An antibody Fv against a bacterial FtsJ domain protein

The surface this antibody covers combines several helices, their adjoining loops and an exposed stretch of strand on a bacterial ribosomal RNA methyltransferase FtsJ domain-containing protein. The heavy chain lies mainly over one helix and the loop that follows it, while the light chain's CDR-L1 runs along the strand toward another helix. All structures and binding outcomes here are computed, and none has been tested by experiment.

Target sequence: MGNSGLFVQLPQAMDIDRHFVSRAGYKLQHALDTFGIGVTGKICADLGSSTGGFTDCLLQNGAARIYSIDTAYGQLDWHLRNDPRVVILERTNALHAVLPEKVSFVSCDVGWTTQRLILPAALSLLSVPGDVVSLLKPHYEIKKSPVSVVFAHTVLDQVIKQLADKGIRVKQAIPSPLAGQKGGNPEFLLWIPKS

Starting Fv: VH: QVQLKESGPGLVAPSQSLSITCTVSGFSHTSYRLNWVRQPPEKGLEWLGMITSLGYTSYNSALKSRLSITKDNSKSQVFLKMNSLQTDDTARYYCAMYVPDTRTEYWGQGTLVTVSA VL: NIMMTQSPSSLAVSAGEKVTMSCKSSQSLRYGGVESNYLAWYQQKPGQSPKLLIYWTSDRASGVPDRFTGSGSGTDFTLTINSVQTEDLAVYYCHQFLTSQTFGGGTKLEIK

A model of the two together, with the target as the first chain:
Amino acid sequence: MGNSGLFVQLPQAMDIDRHFVSRAGYKLQHALDTFGIGVTGKICADLGSSTGGFTDCLLQNGAARIYSIDTAYGQLDWHLRNDPRVVILERTNALHAVLPEKVSFVSCDVGWTTQRLILPAALSLLSVPGDVVSLLKPHYEIKKSPVSVVFAHTVLDQVIKQLADKGIRVKQAIPSPLAGQKGGNPEFLLWIPKS
Amino acid sequence: QVQLKESGPGLVAPSQSLSITCTVSGFSHTSYRLNWVRQPPEKGLEWLGMITSLGYTSYNSALKSRLSITKDNSKSQVFLKMNSLQTDDTARYYCAMYVPDTRTEYWGQGTLVTVSA
Amino acid sequence: NIMMTQSPSSLAVSAGEKVTMSCKSSQSLRYGGVESNYLAWYQQKPGQSPKLLIYWTSDRASGVPDRFTGSGSGTDFTLTINSVQTEDLAVYYCHQFLTSQTFGGGTKLEIK
């Protein structure tokens, strides 16, 4: 079965001219490319940074400053930790994070946290105009794994409705090009602009 | 200023292959999508395929078996290859790049490819 | 492939008039329950390359005047030019990019 317009083939290893510290970087890059969101010169926040795949992606796309937020300590890759554009906020709960300034872009990949909880927090950090890109993991929403592709789409639609009921409008969503590392669960990237 | 220029063979015999190069200037390539589109004389637009900044590709399903899109970022070039040409593949071939930072899609002038004996 | 049908195939109006043109897809261009659909509008003036006008159903590309508005959902989409200018003489194409991207046949706009 060939490509369908939205779902692209992954490149061969020799065709990749960019490398991220974790698989998450490729998920965010795909969203930036597909949604058409630019981050050059922007102040960004990475909620749930872990080893720093999203932070790394934002740096490579020209972000001027990134607040890298995680509840854990010492997880961020050493090269990112030493980058002067990265402001490290470890032992910090993303749901309650307070930053010294508003940002114009927020990425979200917070462990075992639903979109209903993380998106209001992400939006509170944003200036206007601004954008959130959030990684939705259906198995976090229903606390069950593994999740089939069909059921994952059912969960996606349910979450979008729940968010709409809270006044949070998802402008677009795409399947992640990579499944979750553990269990191979389908994932989605959500785009929520703030205007 | 971002500029795109297509470079192709002009005339191709039937059953042969087409190779077109899109050269991009005036752009730092952080995030982009680049599309190939053709337009037969006095007809509408037909999408051929695309490539993203990571090298992900997607192709027109009706033409997929004949198409290949690749890139070389070090030369700021993207390549279209199309096999088994016939006379109805005669068209102006365009490359177009959407650049998120400028919210603009930049197009080349297109290159005419005529398929004839 | 998703078929894209545009109507009318051509029309002529006077400068300052409002123009509405239709684009219908053979399948829904909506992915899940999201707000926007996978539809764009392009303008091609005589002798020129196409130009992106509208992305994600209603988002204007940079530099596109406010008189151009896109709307619609599912299978039915509309491009509206609220006060046509003489420079708007062109063929307008709708374009779906949900799967195996396709263009409509175009609507030719002429200025009387």
């Amino acid at each position: 079965m060939g490509n369908s317009g939205l779902f692209v083939q992954l490149p061969q290893a020799m065709d990749i001219d960019r490398h991220f510290v974790s698989r998450a970087g490729y998920k965010l890059q795909h969203a930036l490319d597909t949604f058409g969101i630019g981050v050059t010169g922007k102040i960004c926040a990475d909620l749930g940074s872990s080893t720093g795949g999203f932070t790394d992606c934002l740096l490579q796309n020209g972000a001027a400053r990134i607040y890298s937020i995680d509840t854990a300590y010492g997880q961020l890759d050493w090269h990112l930790r030493n980058d002067p554009r990265v402001v490290i906020l470890e032992r910090t709960n993303a749901l309650h994070a307070v930053l010294p300034e508003k940002v114009s872009f927020v990425s979200c990949d917070v462990g075992w946290t639903t979109q209903r909880l993380i998106l209001p927090a992400a939006l509170s950090l944003l200036s206007v105009p601004g954008d959130v890109v959030s990684l939705l993991k259906p198995h976090y929403e229903i606390k069950k794994s593994p999740v089939s592709v069909v059921f994952a789409h059912t969960v996606l639609d349910q979450v979008i409705k729940q968010l709409a009921d809270k006044g949070i409008r998802v402008k677009q969503a795409i399947p992640s090009p990579l499944a979750g590392q553990k269990g191979g669960n389908p994932e989605f990237l959500l785009w929520i602009p703030k205007s | 200023q971002v500029q795109l220029k297509e470079s192709g063979p002009g005339l191709v015999a039937p059953s042969q292959s087409l190779s077109i190069t899109c050269t991009v200037s005036g752009f730092s390539h952080t995030s982009y999508r680049l599309n190939w589109v053709r337009q037969p004389p006095e007809k509408g637009l037909e999408w051929l395929g695309m490539i993203t900044s990571l090298g992900y590709t997607s192709y027109n399903s009706a033409l997929k078996s004949r198409l290949s899109i690749t890139k070389d970022n070090s030369k700021s070039q993207v390549f279209l290859k199309m096999n088994s040409l016939q006379t109805d593949d005669t068209a102006r071939y365009y490359c177009a790049m959407y650049v998120p930072d400028t919210r603009t899609e930049y197009w080349g002038q297109g290159t005419l490819v005529t398929v004839s004996a | 492939n998703i078929m894209m049908t545009q109507s009318p195939s051509s029309l002529a109006v006077s400068a300052g008039e409002k123009v509405t043109m239709s684009c219908k897809s053979s399948q829904s261009l909506r992915y899940g329950g999201v707000e926007s659909n996978y539809l764009a509008w392009y303008q091609q003036k005589p002798g020129q390359s196409p130009k992106l006008l509208i992305y994600w159903t209603s988002d204007r590309a940079s530099g596109v005047p406010d008189r151009f508005t896109g709307s619609g959902s599912g299978t039915d989409f509309t491009l509206t030019i609220n006060s046509v200018q003489t420079e708007d003489l062109a063929v307008y194409y709708c374009h779906q990019f949900l799967t195996s991207q396709t263009f409509g046949g175009g609507t030719k706009l002429e200025i009387k």

Binder residues carry H: for the heavy chain or L: for the light chain, and target residues have no prefix. Numbering is sequential along each chain and follows no antibody scheme. Each mutant is made from, and compared with, the current lead, which at first is the starting Fv.

1. The first mutant combines H:H29F in CDR-H1 with L:G32S in CDR-L1. H:H29 makes a backbone hydrogen bond to R18, and L:G32 only grazes D157. Predicted affinity falls sharply, and neither substitution is kept. The serine packs against L156 and hydrogen bonds to D157, but the phenylalanine finds no steady partner, and H:T30, H:S31 and H:R33 lose contacts with N61, D33 and T34, respectively. That pattern suggests a disturbed CDR-H1, although this pair alone cannot assign the blame.

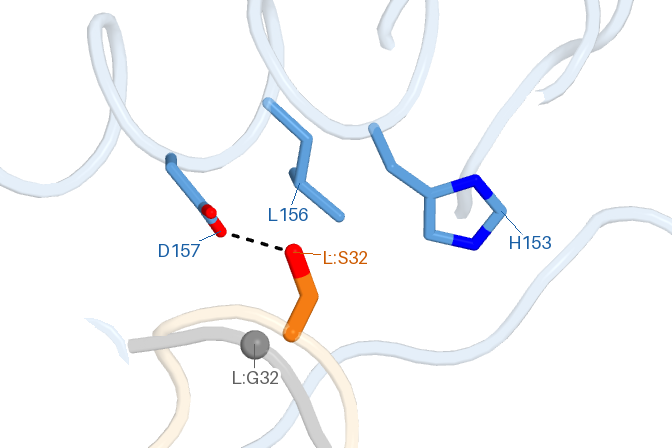
L:G32S is shown beside H153, L156 and D157, with the old residue in gray, the new side chain in orange and target residues in blue. In every panel, a dashed line is a polar contact in that particular model; the description keeps to bonds found in a majority of the models.

2. L:D59G in CDR-L2 is paired with L:T99S in CDR-L3. The aspartate forms a salt bridge with K171, while the threonine brushes S4, G5 and L6. Computed binding goes down, so the lead stands. Glycine offers K171 nothing, the serine just reaches S4, and L:W56 loses its hold on F35. Removing the charge pair is a plausible cause, perhaps compounded by a more flexible CDR-L2, but L:T99S may contribute.

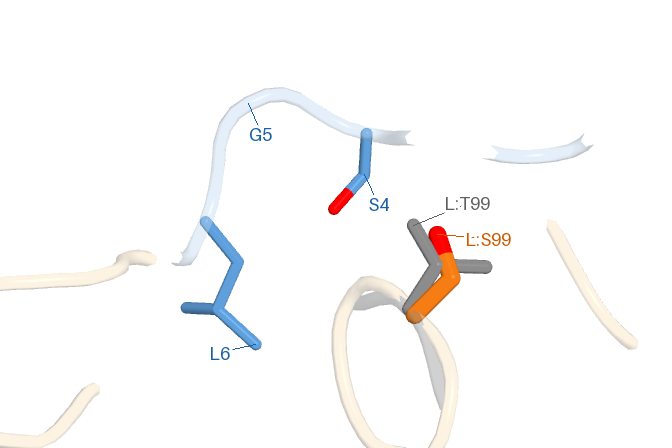
L:T99S is shown with target residues S4, G5 and L6.

3. Here H:S58R in CDR-H2 accompanies L:L98Y in CDR-L3. The serine has no steady target contact, and the leucine makes a backbone-to-backbone hydrogen bond with L6. Predicted affinity is essentially unchanged, and the lead is retained. The arginine bonds to the G5 backbone, and the tyrosine bonds to N3 and packs on L6. Elsewhere, framework residue H:K71 trades D17 for D15, and H:H29 lets go of R18. Gains near the target's N-terminus may be worth little, or may be offset by these losses.

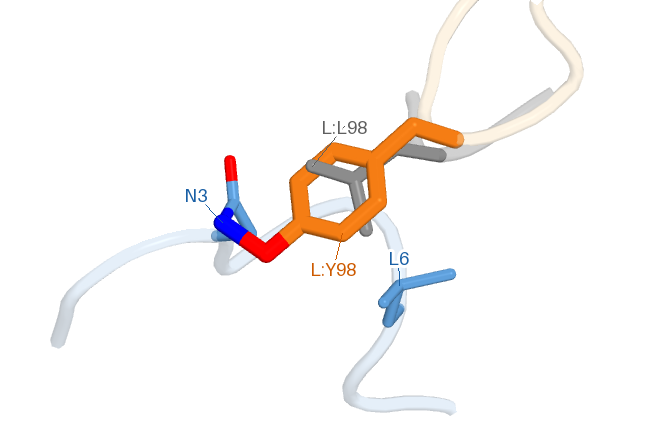
L:L98Y is shown with target residues N3 and L6.

4. L:S36F changes a CDR-L1 serine that packs against K171 and Q172 and hydrogen bonds to both through its backbone. There is a large drop in predicted affinity, and the substitution is discarded. The mutant cannot be placed on the target with confidence, so there are no new contacts to read. Where backbones approach this closely, a phenyl ring probably has no room without pushing the loop off the strand.

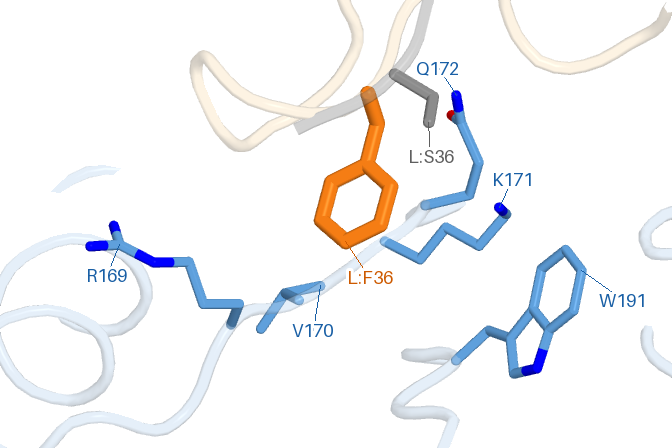
L:S36F, overlaid on the lead's pose, is shown with R169, V170, K171, Q172 and W191.

5. L:Y31M is combined with L:D59L. The CDR-L1 tyrosine hydrogen bonds to H153 and packs against H153, A173, I174 and P175, while the aspartate pairs with K171. Computed binding goes down steeply, leaving the lead in place. Methionine makes only glancing contact with A173, leucine has no steady partner, and the heavy framework's bonds to D17 are lost too. A flexible chain seems a poor replacement for a broad ring with a hydroxyl, but the salt bridge disappears simultaneously and the two costs cannot be separated.

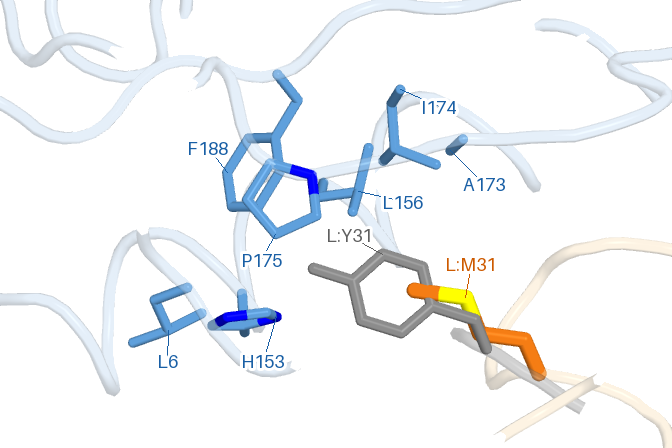
L:Y31M is shown among L6, H153, L156, A173, I174, P175 and F188.

6. H:L54I in CDR-H2 is tried together with L:G32S. The leucine rests on Y26 and Q29, and the glycine lies just within reach of D157. Predicted affinity rises, and this mutant becomes the current lead. Isoleucine keeps both packing partners and adds H30, the serine hydrogen bonds to D157, and the H:Y32 backbone now bonds to D33, although H:Y56 leaves P11. Earlier branching of the side chain may fit the helix face better, and a hydroxyl suits a carboxylate, so either substitution could help. Since L:G32S is accommodated here, H:H29F becomes the likelier liability in the first mutant.

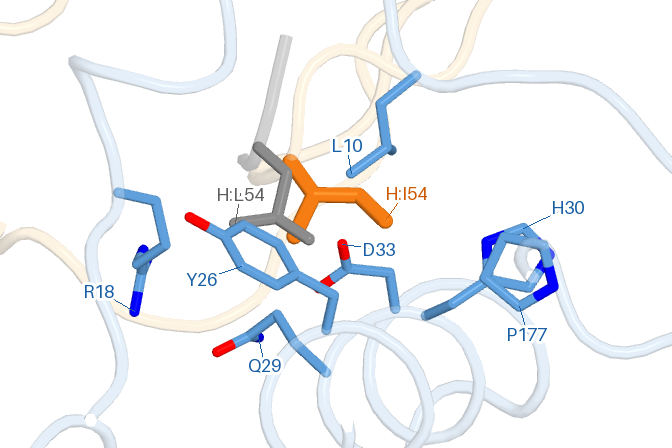
H:L54I is shown with L10, R18, Y26, Q29, H30, D33 and P177.

7. This mutant carries H:S53N and L:S36W. The CDR-H2 serine hydrogen bonds to Q29 and D33, and the CDR-L1 serine lies against K171 and Q172, paired with the K171 backbone. Predicted affinity decreases drastically, and both are set aside. No reliable pose emerges. Tryptophan presumably crowds the strand as phenylalanine did, which could explain the result by itself and leaves the effect of the asparagine unknown.

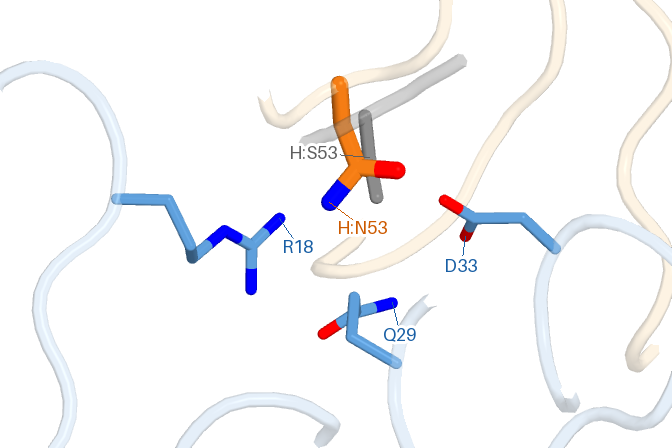
H:S53N, overlaid on the lead's pose, is shown with R18, Q29 and D33.

8. H:Y32G in CDR-H1 comes with L:L98I. The tyrosine bonds to D33 through its backbone, and the leucine has no steady contact in the current lead. Computed binding goes down, and the pair is not kept. Glycine loses D33, H:S31 loses its bonds to the L32 and D33 backbones, and H:T30 leaves N61. The isoleucine only skims S4 and L6, and gains elsewhere, including a salt bridge from L:E35 to R169, do not compensate. The clustered losses suggest a loosened CDR-H1.

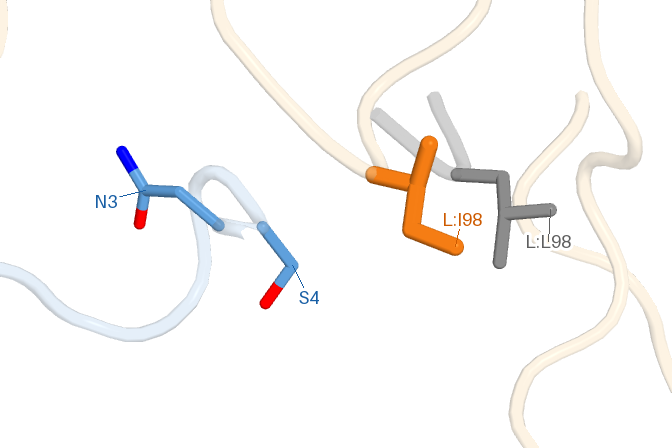
L:L98I is shown with target residues N3 and S4.

9. H:Y32N changes the same tyrosine, with its backbone bond to D33, on its own. Predicted affinity falls, so the tyrosine stays. Asparagine makes no steady contact, and the same H:T30 and H:S31 interactions vanish, though H:Y56 regains P11. Both glycine and asparagine could supply a backbone bond, so the ring probably matters indirectly, by holding CDR-H1 in shape.

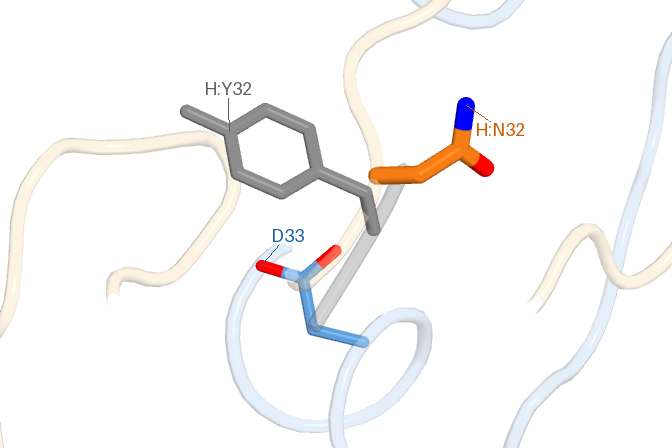
H:Y32N is shown with target residue D33.

10. H:P100A in CDR-H3 is paired with L:Y38F in CDR-L1. The proline packs on G36 and I37, and the tyrosine now makes only light contact with Q172 and A173. Computed binding goes up, and both substitutions pass into the new lead. Alanine retains the proline's partners, phenylalanine packs on Q172, and L:S36 gains a hydrogen bond to Q172. Losing the hydroxyl may let the ring settle, or losing proline may relax CDR-H3, but neither is tested alone.

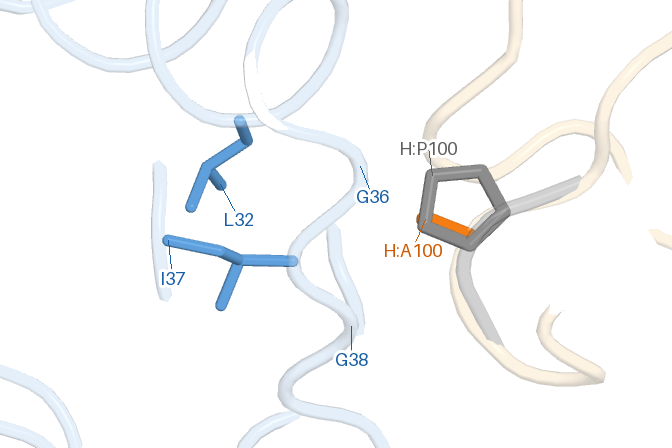
H:P100A is shown with L32, G36, I37 and G38.

11. L:V34A shortens a CDR-L1 valine that packs along V170, K171, Q172 and A173. Predicted affinity increases, making this mutant the current lead. Alanine packs only on Q172, but neighboring L:E35 gains a backbone-to-backbone hydrogen bond with K171. The smaller side chain probably lets the loop lie closer to the strand, where backbone pairing appears to be worth more than the packing given up.

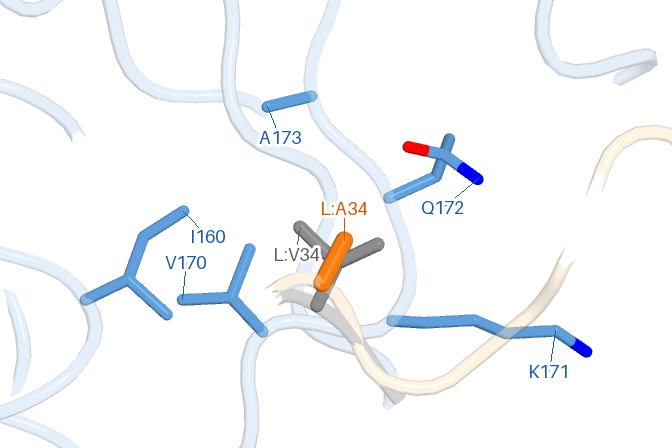
L:V34A is shown with I160, V170, K171, Q172 and A173.

12. H:R33L is combined with L:W56Q. The CDR-H1 arginine packs on D33 and bonds to the D33 and T34 backbones, while the CDR-L2 tryptophan bonds to the F35 backbone and packs against F35, Q172 and W191. Predicted affinity falls a long way, and the lead is unchanged. The model gives no trustworthy placement for this mutant. Leucine cannot donate the arginine's side-chain hydrogen bonds, and glutamine lacks the indole's broad surface, so either loss, or both, could be responsible.

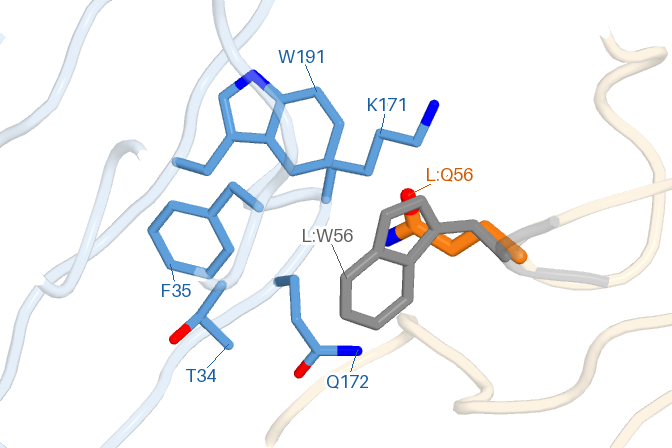
L:W56Q, overlaid on the lead's pose, is shown with T34, F35, K171, Q172 and W191.

13. H:T52M in CDR-H2 accompanies L:L98F. The threonine packs on D33, and the leucine now rests on L6. Computed binding holds about level, and neither is adopted. Methionine keeps D33 and reaches H30, while phenylalanine keeps L6. However, H:I54 loses H30 and H:Y32 loses its bond to D33, so the extra bulk seems merely to redistribute contacts.

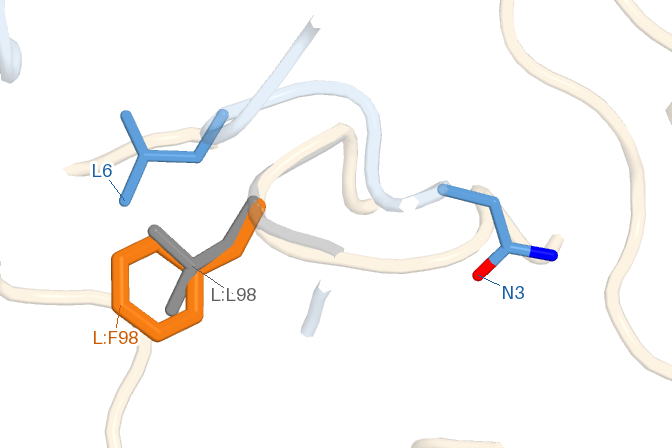
L:L98F is shown with target residues N3 and L6.

14. L:G33V adds a side chain to a CDR-L1 glycine that skirts D157 and I160. Predicted affinity hardly moves, and the glycine remains. Valine packs against D157, I160 and K161 and makes a backbone bond to D157. Meanwhile L:S32 loses its bond to D157, and L:Y31 exchanges its side-chain bond to H153 for a backbone one. The loop apparently shifts to fit the valine, giving up about as much as it gains.

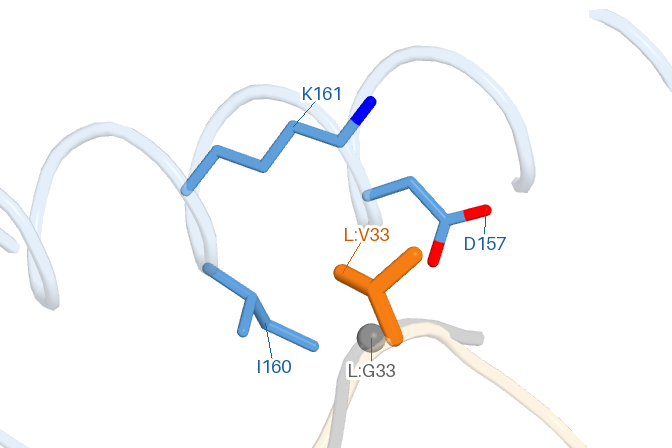
L:G33V is shown with D157, I160 and K161.

15. H:Y56M replaces a CDR-H2 tyrosine that bonds to the Q9 backbone and packs on P11 and H30. The mutant is about even with the lead in predicted affinity and is not carried forward. Methionine gives up the hydrogen bond but packs against V8, L10, P11, H30 and P177. Wider packing in this largely nonpolar patch plausibly makes up for the missing hydroxyl.

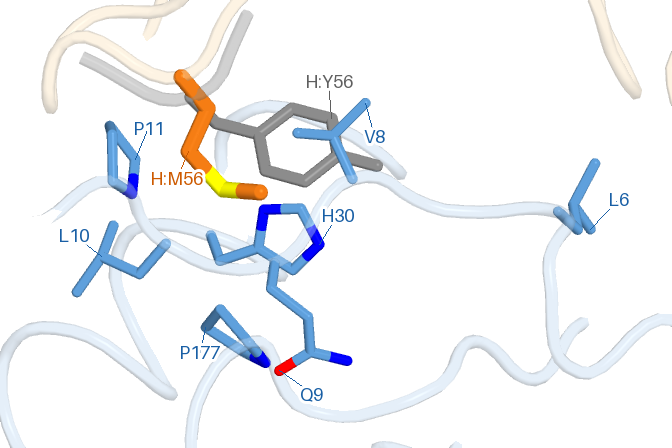
H:Y56M is shown among L6, V8, Q9, L10, P11, H30 and P177.

The best design overall is mutant 11, which carries H:L54I, H:P100A, L:G32S, L:V34A and L:Y38F. Its predicted affinity is far above that of the starting Fv, and its interface is modelled with confidence.

Final Fv: VH: QVQLKESGPGLVAPSQSLSITCTVSGFSHTSYRLNWVRQPPEKGLEWLGMITSIGYTSYNSALKSRLSITKDNSKSQVFLKMNSLQTDDTARYYCAMYVADTRTEYWGQGTLVTVSA VL: NIMMTQSPSSLAVSAGEKVTMSCKSSQSLRYSGAESNFLAWYQQKPGQSPKLLIYWTSDRASGVPDRFTGSGSGTDFTLTINSVQTEDLAVYYCHQFLTSQTFGGGTKLEIK

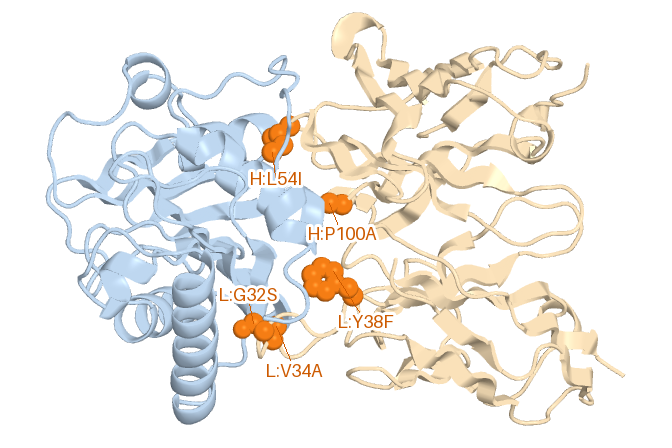
The whole final complex is shown with the target in pale blue, the binder in pale orange and side chains that differ from the start as orange spheres.

On the heavy-chain side, the predictions favor hydrogen-bonding groups around D33, supplied by H:S31, H:R33 and H:S53, with the H:Y32 ring apparently supporting CDR-H1. The best design puts a branched hydrophobe at H:54 against Y26, Q29 and H30, alanine at H:100 against G36 and I37, and aspartate at H:101 bonding to V39 and T40.

On the light-chain side, they favor small residues at L:34 and L:36, which seem to let CDR-L1 pair with the backbone of V170 and K171. Around these sit aromatics at L:31, L:38 and L:56, serine at L:32 facing D157, and an acid at L:59 facing K171, though these preferences rest on paired substitutions. Extra contacts from H:52, H:56, H:58, L:33 or L:98 bring no clear predicted gain. The models argue against bulky rings at L:36 and against glycine or asparagine at H:32 and, less certainly, against phenylalanine at H:29 or removing the K171 salt bridge.